Nanobody mutations at the surface of a Knr4/Smi1-like protein

The target is a Knr4/Smi1-like domain-containing protein from Oxalobacteraceae, possibly one domain of it: MNGQQQTFKVKKVKANMTGVTTERITELEVAIGLQLPEDVRSMYGISNGYKGPTECQLLYPADAESEILSMNRLKEEPWFPKQFHSLVLVGDDGCGNLIGFDWATGRGVLWNPSDGDSVQQSRGSVTEIWEYVIDWYKTIG

The starting design is a nanobody of 113 residues: DVQLVESGGGLVQPGGSLRLSCAASESTLSGYAVAWYRQGPGEQRELVAVIFPFDATMYADSVKGRFTISRDNAKNMVYLLMSNLRPEDTAVYYCNRVYGGPWGQGTQVTVSS

Structure prediction before any mutation:
């Protein structure tokens, strides 16, 4: 059992909603133009987003006007790093990094857009990036 | 929908500076990525600066090193500090959530001798 229930229920959804429908997930993928990785789809199946230890949004809610759509449209800008054209942005770590999955490499990434094109962390999945962020917060607190 | 109101534009000489302000009237900006856009005469609107949740930033190449976007969550404000302004920076400047809701009226910046 993860620790999402109280924080998530209060902020984003009516009481008793727990997940995002497959139809809504598919709508997001069509709008983004890239598939969400399976671990992200699975998380959406059990909650509308994923909040981290300090209210960071490890996975943005899927609601209308969702940040997940807005962030992924930054790839349309001509100055957006071209190596990230297959990167699906899914959340943030609350400390200036974006979280995503790069279909070009098959890896989850933690990327600080202020520091140019270099990723800060790379792991085999978004789940491993989420675990890295959560663990980091434990070591500093 | 979040309605944002821009202010701080004006006439300035080349090399000058201005600070633009972006205020939300009925909604909080905390937790959103917010961007400044500009539209010059006869041009399409272009995104020039982004501030992400928790203060990471990105800039279009044309303004990098001259413009600074910042956020004050206590005041519910986003700012654009423009330095070393050039005539080609002349435009109506808009703030909005990144690819977000309706556009405000914008604030005119004119860089001219």
């Amino acid at each position: 059992m993860n620790g999402q229930q109280q924080t998530f229920k209060v902020k984003k959804v009516k009481a008793n909603m727990t997940g995002v429908t497959t139809e809504r997930i598919t709508e997001l993928e069509v709008a983004i133009g890239l598939q969400l990785p399976e671990d992200v789809r699975s998380m959406y199946g059990i909650s509308n987003g994923y909040k981290g230890p300090t209210e960071c949004q490890l996975l943005y809610p899927a609601d209308a006007e969702s940040e997940i759509l807005s962030m992924n449209r930054l790839k349309e800008e001509p100055w957006f790093p071209k190596q990230f054209h297959s990167l699906v942005l899914v959340g943030d770590d609350g400390c200036g990094n974006l979280i995503g999955f790069d279909w070009a490499t098959g890896r989850g990434v933690l990327w600080n857009p202020s520091d140019g094109d270099s990723v800060q962390q790379s792991r085999g999945s978004v789940t491993e990036i989420w675990e890295y962020v959560i663990d980091w917060y434990k070591t500093i607190g | 929908d979040v309605q944002l109101v821009e202010s701080g534009g004006g006439l300035v000489q080349p090399g000058g500076s201005l600070r633009l302000s972006c205020a939300a009237s009925e909604s909080t900006l905390s937790g959103y990525a917010v961007a400044w856009y500009r539209q010059g005469p006869g041009e399409q609107r272009e995104l020039v600066a982004v501030i992400f949740p928790f203060d990471a930033t990105m800039y279009a190449d044309s303004v990098k090193g001259r413009f600074t976007i910042s956020r004050d969550n206590a005041k519910n404000m986003v700012y654009l500090l423009m330095s070393n302004l050039r005539p080609e920076d002349t435009a109506v400047y808009y703030c909005n959530r990144v690819y977000g809701g309706p556009w405000g009226q914008g604030t005119q910046v004119t860089v001219s001798s």

Residues are numbered sequentially along each chain, not by an antibody scheme. All structures and effects described here are model predictions, untested by experiment.

The nanobody's CDR2 spreads across the target, with Phe52 against target Met71, Leu74, Leu98 and Pro113, and Phe54 against target Asp92 and Gly94. Binder Thr57 hydrogen-bonds to target Ser114, while binder Met58 meets target Trp79, Phe80, Trp111 and Pro113. Framework residues Leu47 and Ala60 also touch target Trp79. Ala33 in CDR1 and Val98 and Tyr99 in CDR3 lie along a helical stretch of the target. Each mutant is made from, and compared with, the working design, meaning the best so far.

1. What does p.Tyr99Glu do in CDR3? The binder's tyrosine rests against target Arg73 and Leu74 and hydrogen-bonds to target Glu77. The mutation is predicted to diminish binding and is not kept. The mutant cannot be placed reliably on the target. Glutamate could in principle pair with the arginine, but losing the ring and bringing a negative charge near Glu77 probably cost more.

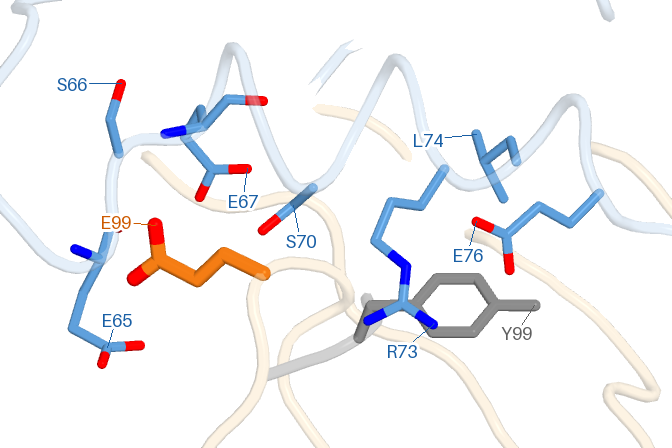
Binder p.Tyr99Glu is overlaid on the earlier pose, with the old side chain gray, the new one orange and target residues, including Ser70, Arg73 and Leu74, blue. These views use one predicted model apiece and draw its polar contacts as dashes; the text counts only contacts that most of the models share.

2. How does p.Phe54Val affect CDR2? The phenylalanine lies against target Asp92 and Gly94. Valine is predicted to boost binding, so this mutant becomes the working design. It keeps those partners and adds target Gly96, although binder Met58 loses touch with target Trp111. A smaller side chain may let CDR2 settle closer to this glycine-rich target loop.

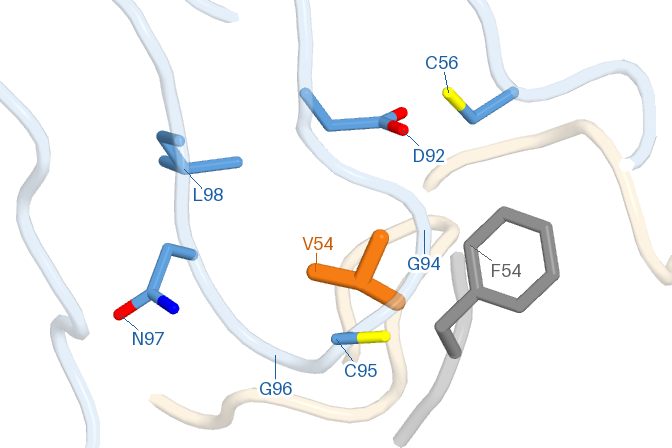
Binder p.Phe54Val is shown with target Asp92, Gly94 and Gly96.

3. What happens with p.Tyr99Ala? In the current working design, the binder's tyrosine leans on target Arg73. The change is predicted to diminish binding, and tyrosine stays. No dependable pose emerges. Alanine adds no charge, so the result suggests that the ring itself matters, perhaps as a broad surface for the arginine to lie against.

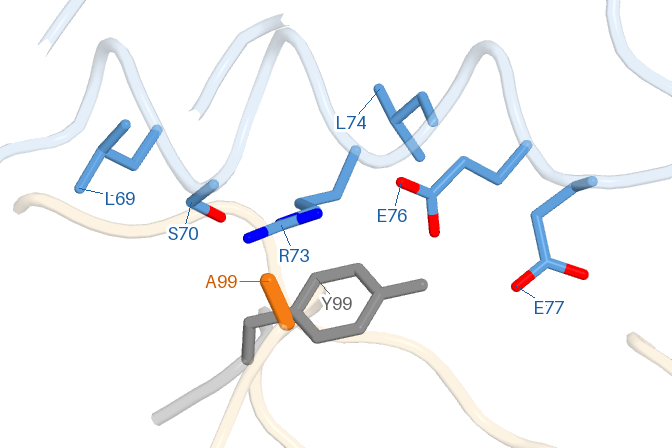
Binder p.Tyr99Ala is shown with target Arg73, Leu74 and Glu77.

4. How does p.Ala33Lys fare in CDR1? The binder's alanine now hydrogen-bonds through its backbone to target Glu67. Lysine is predicted to diminish binding sharply and is dropped. The model finds no convincing placement for the mutant. A positive charge might seem a natural partner for glutamate, but there is probably too little room for so long a side chain this close to the target helix.

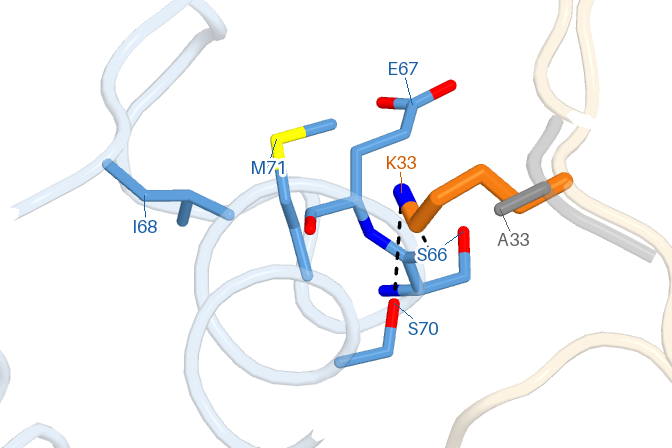
Binder p.Ala33Lys is shown with target Glu67, Ser70 and Met71.

5. What about the neighboring position, with p.Tyr32His? The binder's tyrosine sits against target Glu67. Histidine is predicted to boost binding and joins Val54 in the working design. It stays against Glu67 and also hydrogen-bonds to it, while the backbone of binder Val98 gives up its bond to target Ser70. The compact ring plausibly puts a hydrogen-bond donor where the carboxylate can reach it.

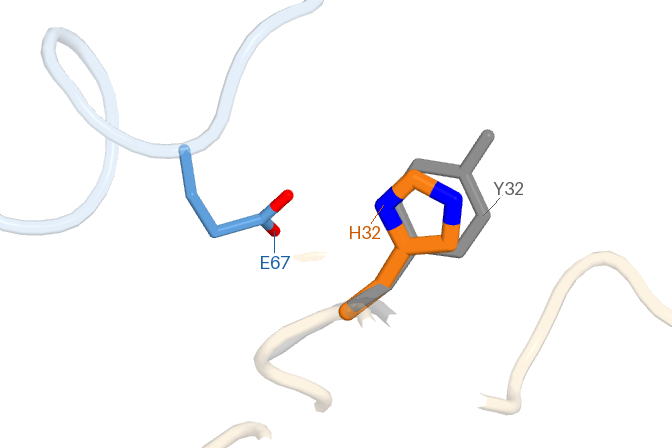
Binder p.Tyr32His is shown with target Glu67.

6. What is the effect of p.Ala33Ser? The binder's alanine still makes its backbone hydrogen bond to target Glu67. In this background, serine is predicted to diminish binding greatly, and the working design is unchanged. The mutant's position on the target is uncertain. The contacts do not explain this, since serine is only slightly larger and has the same backbone.

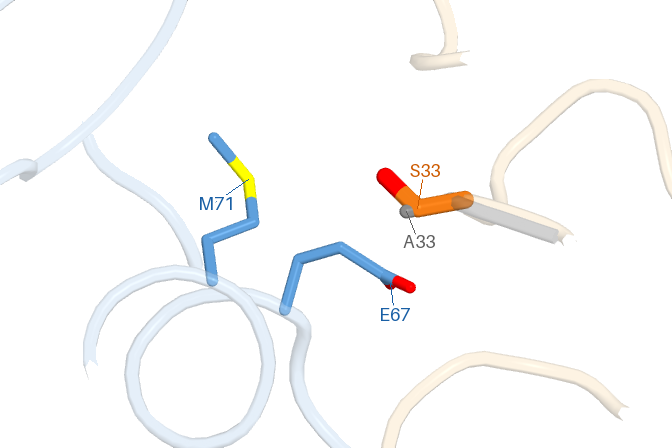
Binder p.Ala33Ser is overlaid on the earlier pose beside target Glu67 and Met71.

7. Where does p.His32Leu lead? The binder's histidine both touches target Glu67 and hydrogen-bonds to it. Leucine is predicted to diminish binding, so histidine remains. The new side chain only grazes the glutamate. Leucine has no polar group to offer a carboxylate, which supports the inference that the hydrogen bond is what makes histidine useful.

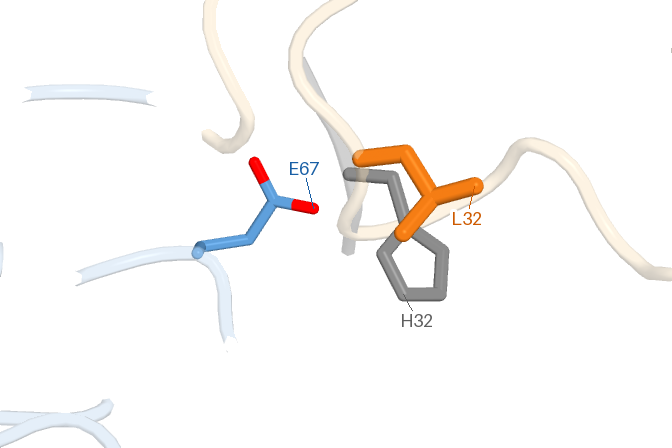
Binder p.His32Leu is shown with target Glu67.

8. What do p.Ala33Ser, p.Val34Met and p.Val54Gly do together? Binder Ala33 bonds through its backbone to target Glu67, Val34 has no steady target partner, and Val54 meets target Asp92, Gly94, Gly96 and Asn97. The combination is predicted to boost binding greatly, and all three mutations enter the working design. Ser33 rests on target Met71, Met34 makes no lasting contact, and Gly54 just brushes target Gly94, Cys95 and Gly96. Binder Pro53 gains contact with target Asp92 and a backbone-to-backbone hydrogen bond with Gly96, which binder Ala56 now touches too. Binder Leu47 leaves target Glu77, Ala56 leaves target Pro113, and Thr57 loses a hydrogen bond to target Ser114. Glycine may let the two backbones approach, but no single mutation can take the credit. Serine's poor showing alone suggests that its effect depends on its surroundings.

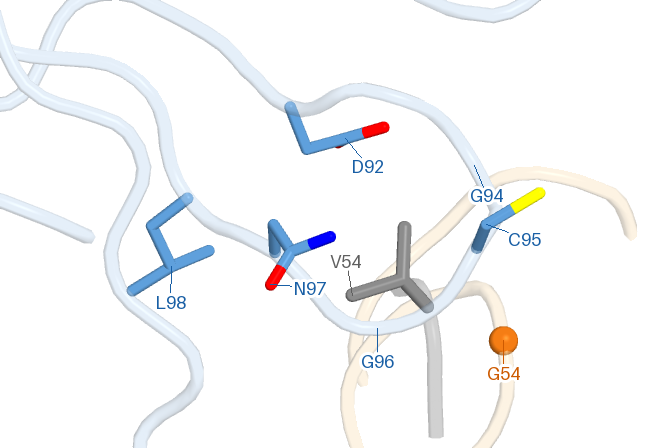
Binder p.Val54Gly is shown with target Asp92, Gly94, Cys95 and Gly96.

9. What comes of combining p.Tyr59Leu, p.Val98Ile and p.Tyr99His? Binder Tyr59 skims target Trp79, and Val98 touches target Ser70, Met71 and Leu74. Binder Tyr99 lies against target Ser70, Arg73 and Leu74, hydrogen-bonding to Glu77 and the Arg73 backbone. The set is predicted to diminish binding and is left behind. Leu59 still skims Trp79, but Ile98 keeps only Ser70 and His99 only Arg73. Binder Ser33 gains hydrogen bonds to target Glu67 as His32 loses its own, and Leu47 regains target Glu77. Binder Phe52 and Pro53 part from target Pro113 and Asp92, respectively. A looser CDR3 fit is a likely cause, though the mutations cannot be judged separately.

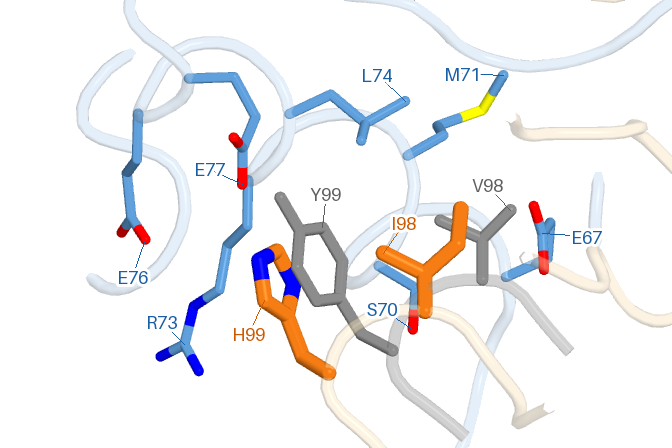
Binder p.Val98Ile and p.Tyr99His are shown with target Ser70, Met71, Arg73, Leu74 and Glu77.

10. How does the interface respond to p.Met58Phe? The binder's methionine nestles among target Trp79, Phe80, Pro81, Trp111 and Pro113. Phenylalanine is predicted to diminish binding severely, and methionine is retained. No trustworthy pose is found. Both residues are hydrophobic, so shape is the likely issue: a flexible chain can bend between these target rings where a rigid, wider group may not fit.

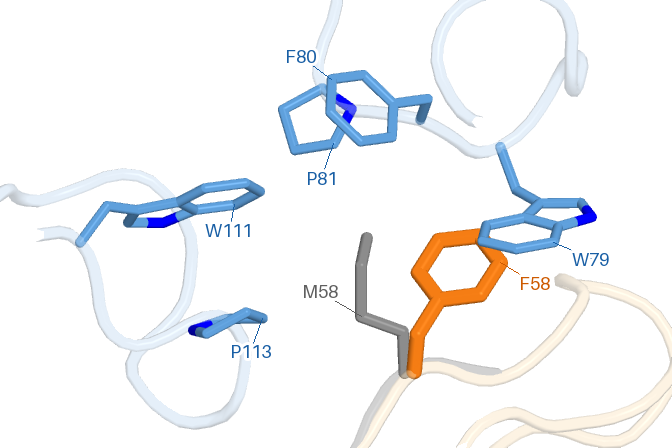
Binder p.Met58Phe is overlaid on the earlier pose among target Trp79, Phe80, Pro81, Trp111 and Pro113.

11. What follows from p.Gly54Asp? The binder's glycine lightly touches target Gly94, Cys95 and Gly96. This mutation is predicted to diminish binding by a wide margin and is discarded. The model cannot settle on a placement. Aspartate would add bulk at a close approach and put a negative charge near target Asp92 and Asp93, and either could be responsible.

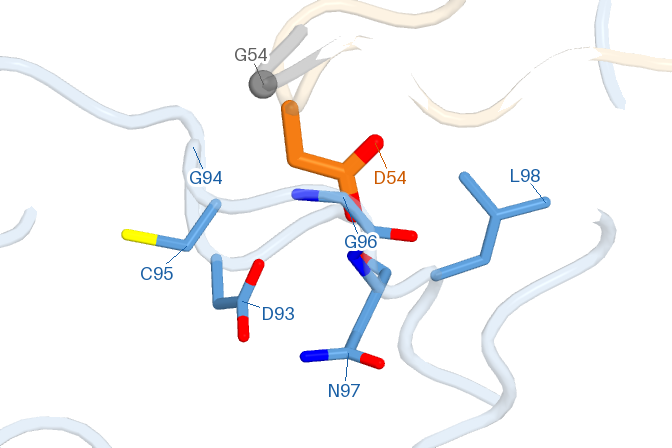
Binder p.Gly54Asp is overlaid on the earlier pose beside target Asp93, Gly94, Cys95 and Gly96.

12. How do p.Phe52Leu, p.Gly54Phe and p.Tyr99Gln act as a group? Binder Phe52 contacts target Met71, Leu74, Leu98 and Pro113, Gly54 brushes the target's glycine-rich loop, and Tyr99 engages target Ser70, Arg73, Leu74 and Glu77. Together they are predicted to diminish binding greatly, and none is kept. The mutant has no reliable pose. Removing well-connected aromatic rings while adding one at a tight spot could disturb several parts of the interface, but each mutation's share is unknown.

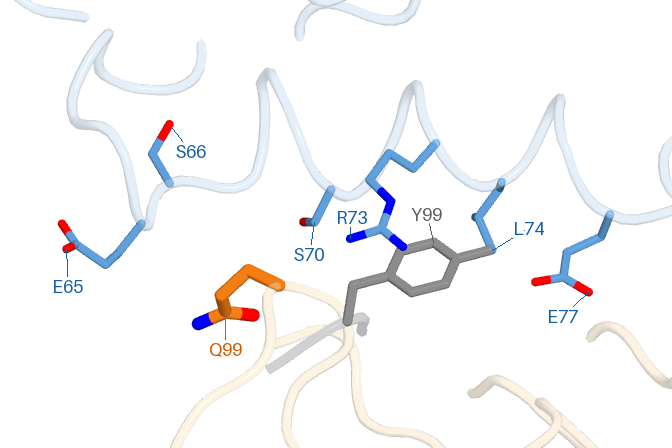
Binder p.Tyr99Gln is overlaid on the earlier pose beside target Ser70, Arg73, Leu74 and Glu77.

13. What does p.Tyr59Ser bring to CDR2? The binder's tyrosine makes only glancing contact with target Trp79. Serine is predicted to leave binding about the same, and the working design keeps tyrosine. The contact with Trp79 remains faint, while binder Tyr99 now also rests against target Glu77. The side chain at position 59 probably contributes little to the interface.

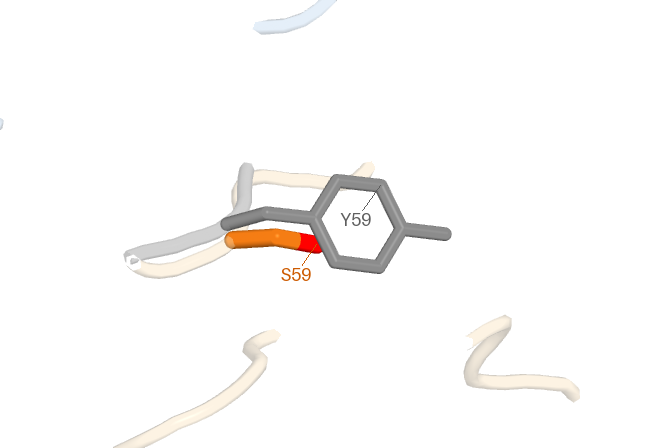
Binder p.Tyr59Ser is shown, with no target residue close enough to be drawn.

14. What results from p.Gly31Phe, p.Tyr59His and p.Val98Gly? Binder Gly31 and Tyr59 just reach target Gln57 and Trp79, respectively, while Val98 sits against target Ser70, Met71 and Leu74. The trio is predicted to diminish binding sharply and is set aside. Its placement is too uncertain to describe. Glycine at 98 would remove hydrophobic contact with the helix, and phenylalanine at 31 might crowd the target. Position 59 is a less likely cause, given its tolerance of serine.

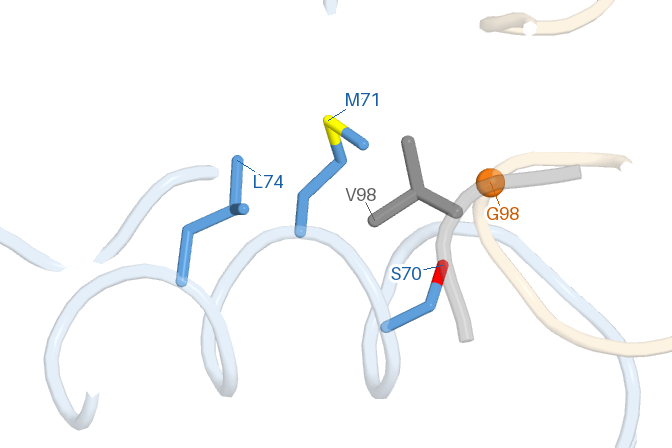
Binder p.Val98Gly is overlaid on the earlier pose beside target Ser70, Met71 and Leu74.

15. What changes with p.Pro53Ser? The binder's proline touches target Asp92 and shares a backbone hydrogen bond with target Gly96. Serine is predicted to diminish binding, so proline stays. Ser53 hydrogen-bonds to target Gln57 instead, and the Gly96 bond passes to binder Gly54. Binder Ser33 replaces His32 in bonding to target Glu67, while binder Phe52 loses target Pro113 and Thr57 loses its backbone bond to target Ser114. Proline's rigidity may hold CDR2 in a shape that serves its neighbors.

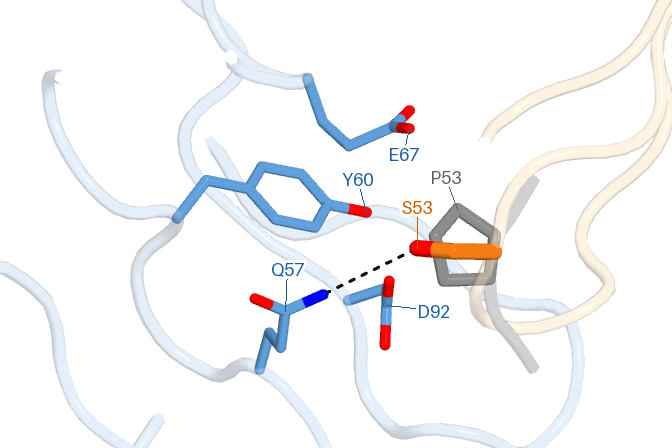
Binder p.Pro53Ser is shown with target Gln57, Glu67 and Asp92, the old binder overlaid on the new pose.

16. How does p.Ala56Leu turn out? The binder's alanine lies against target Gly96. Leucine is predicted to diminish binding heavily and is not adopted. No credible pose results. With alanine's methyl group already meeting the target loop, a larger branched side chain probably pushes the surfaces apart.

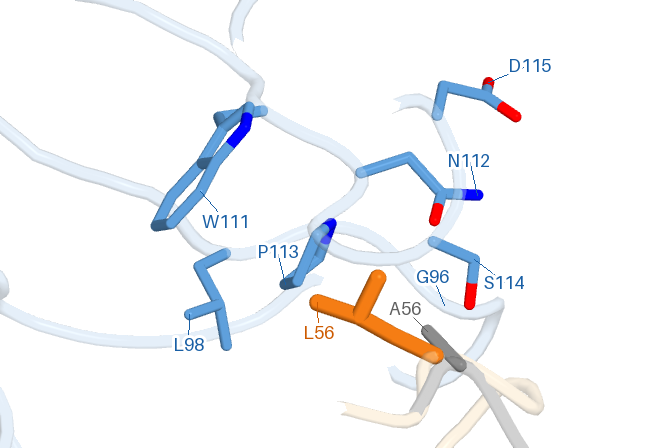
Binder p.Ala56Leu is overlaid on the earlier pose near target Gly96, Leu98, Pro113 and Ser114.

17. What is the joint effect of p.Ser33Ala, p.Gly54Phe and p.Ala56Ser? Binder Ser33 touches target Met71, Gly54 skims target Gly94, Cys95 and Gly96, and Ala56 rests on Gly96. These mutations are predicted to diminish binding, and the working design stands. Ala33 keeps Met71 and bonds through its backbone to target Glu67, Phe54 meets target Cys56, Asp92 and Gly94, and Ser56 touches Gly96 and hydrogen-bonds to its backbone. However, binder Pro53 loses both Asp92 and its bond to Gly96. The bulky ring may hold CDR2 away, consistent with mutant 2, though its effect is not isolated here.

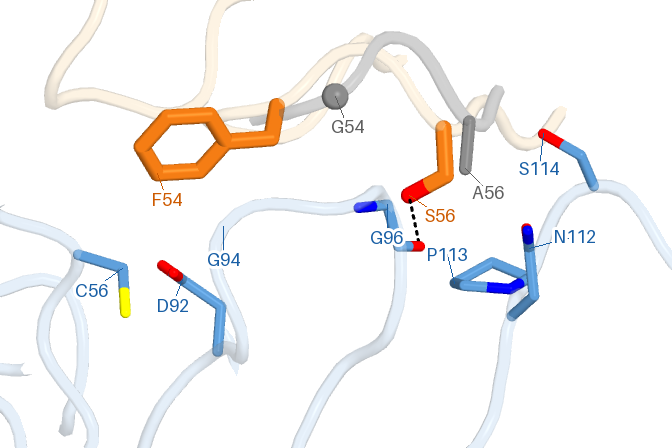
Binder p.Gly54Phe and p.Ala56Ser are shown with target Cys56, Asp92, Gly94 and Gly96.

The best design overall is mutant 8, which differs from the start by p.Tyr32His, p.Ala33Ser, p.Val34Met and p.Phe54Gly. Its interface is modelled with confidence, and it is predicted to bind far better than the starting design.

Its sequence is: DVQLVESGGGLVQPGGSLRLSCAASESTLSGHSMAWYRQGPGEQRELVAVIFPGDATMYADSVKGRFTISRDNAKNMVYLLMSNLRPEDTAVYYCNRVYGGPWGQGTQVTVSS

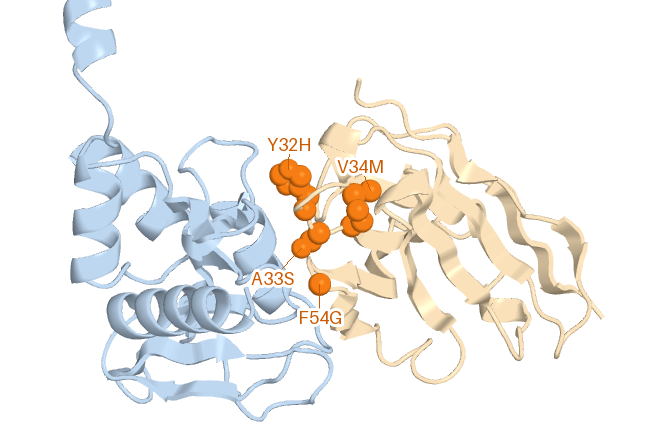
The final complex is shown with the target pale blue, the binder pale orange and the side chains that differ from the start as orange spheres.

What does this target want from a binder? The predictions favor a hydrophobic center, with binder Phe52 against target Met71, Leu74, Leu98 and Pro113, and flexible Met58 among the rings around target Trp79. At the target's glycine-rich loop, they favor a close backbone approach, with proline at binder position 53 and small, uncharged residues at 54 and 56. Binder Thr57 anchors this loop of the nanobody to target Ser114.

Along the helical stretch, they favor a hydrogen-bonding histidine at binder position 32 for target Glu67, a small residue at 33, valine at 98, and tyrosine at 99 to span target Arg73, Leu74 and Glu77. Ser33 is favored only in the company of Met34 and Gly54, while position 59 appears tolerant. The predictions argue against leucine at 32, lysine at 33, bulk at 54 or 56, an acid at 54, phenylalanine at 58, and giving up Pro53 or Tyr99.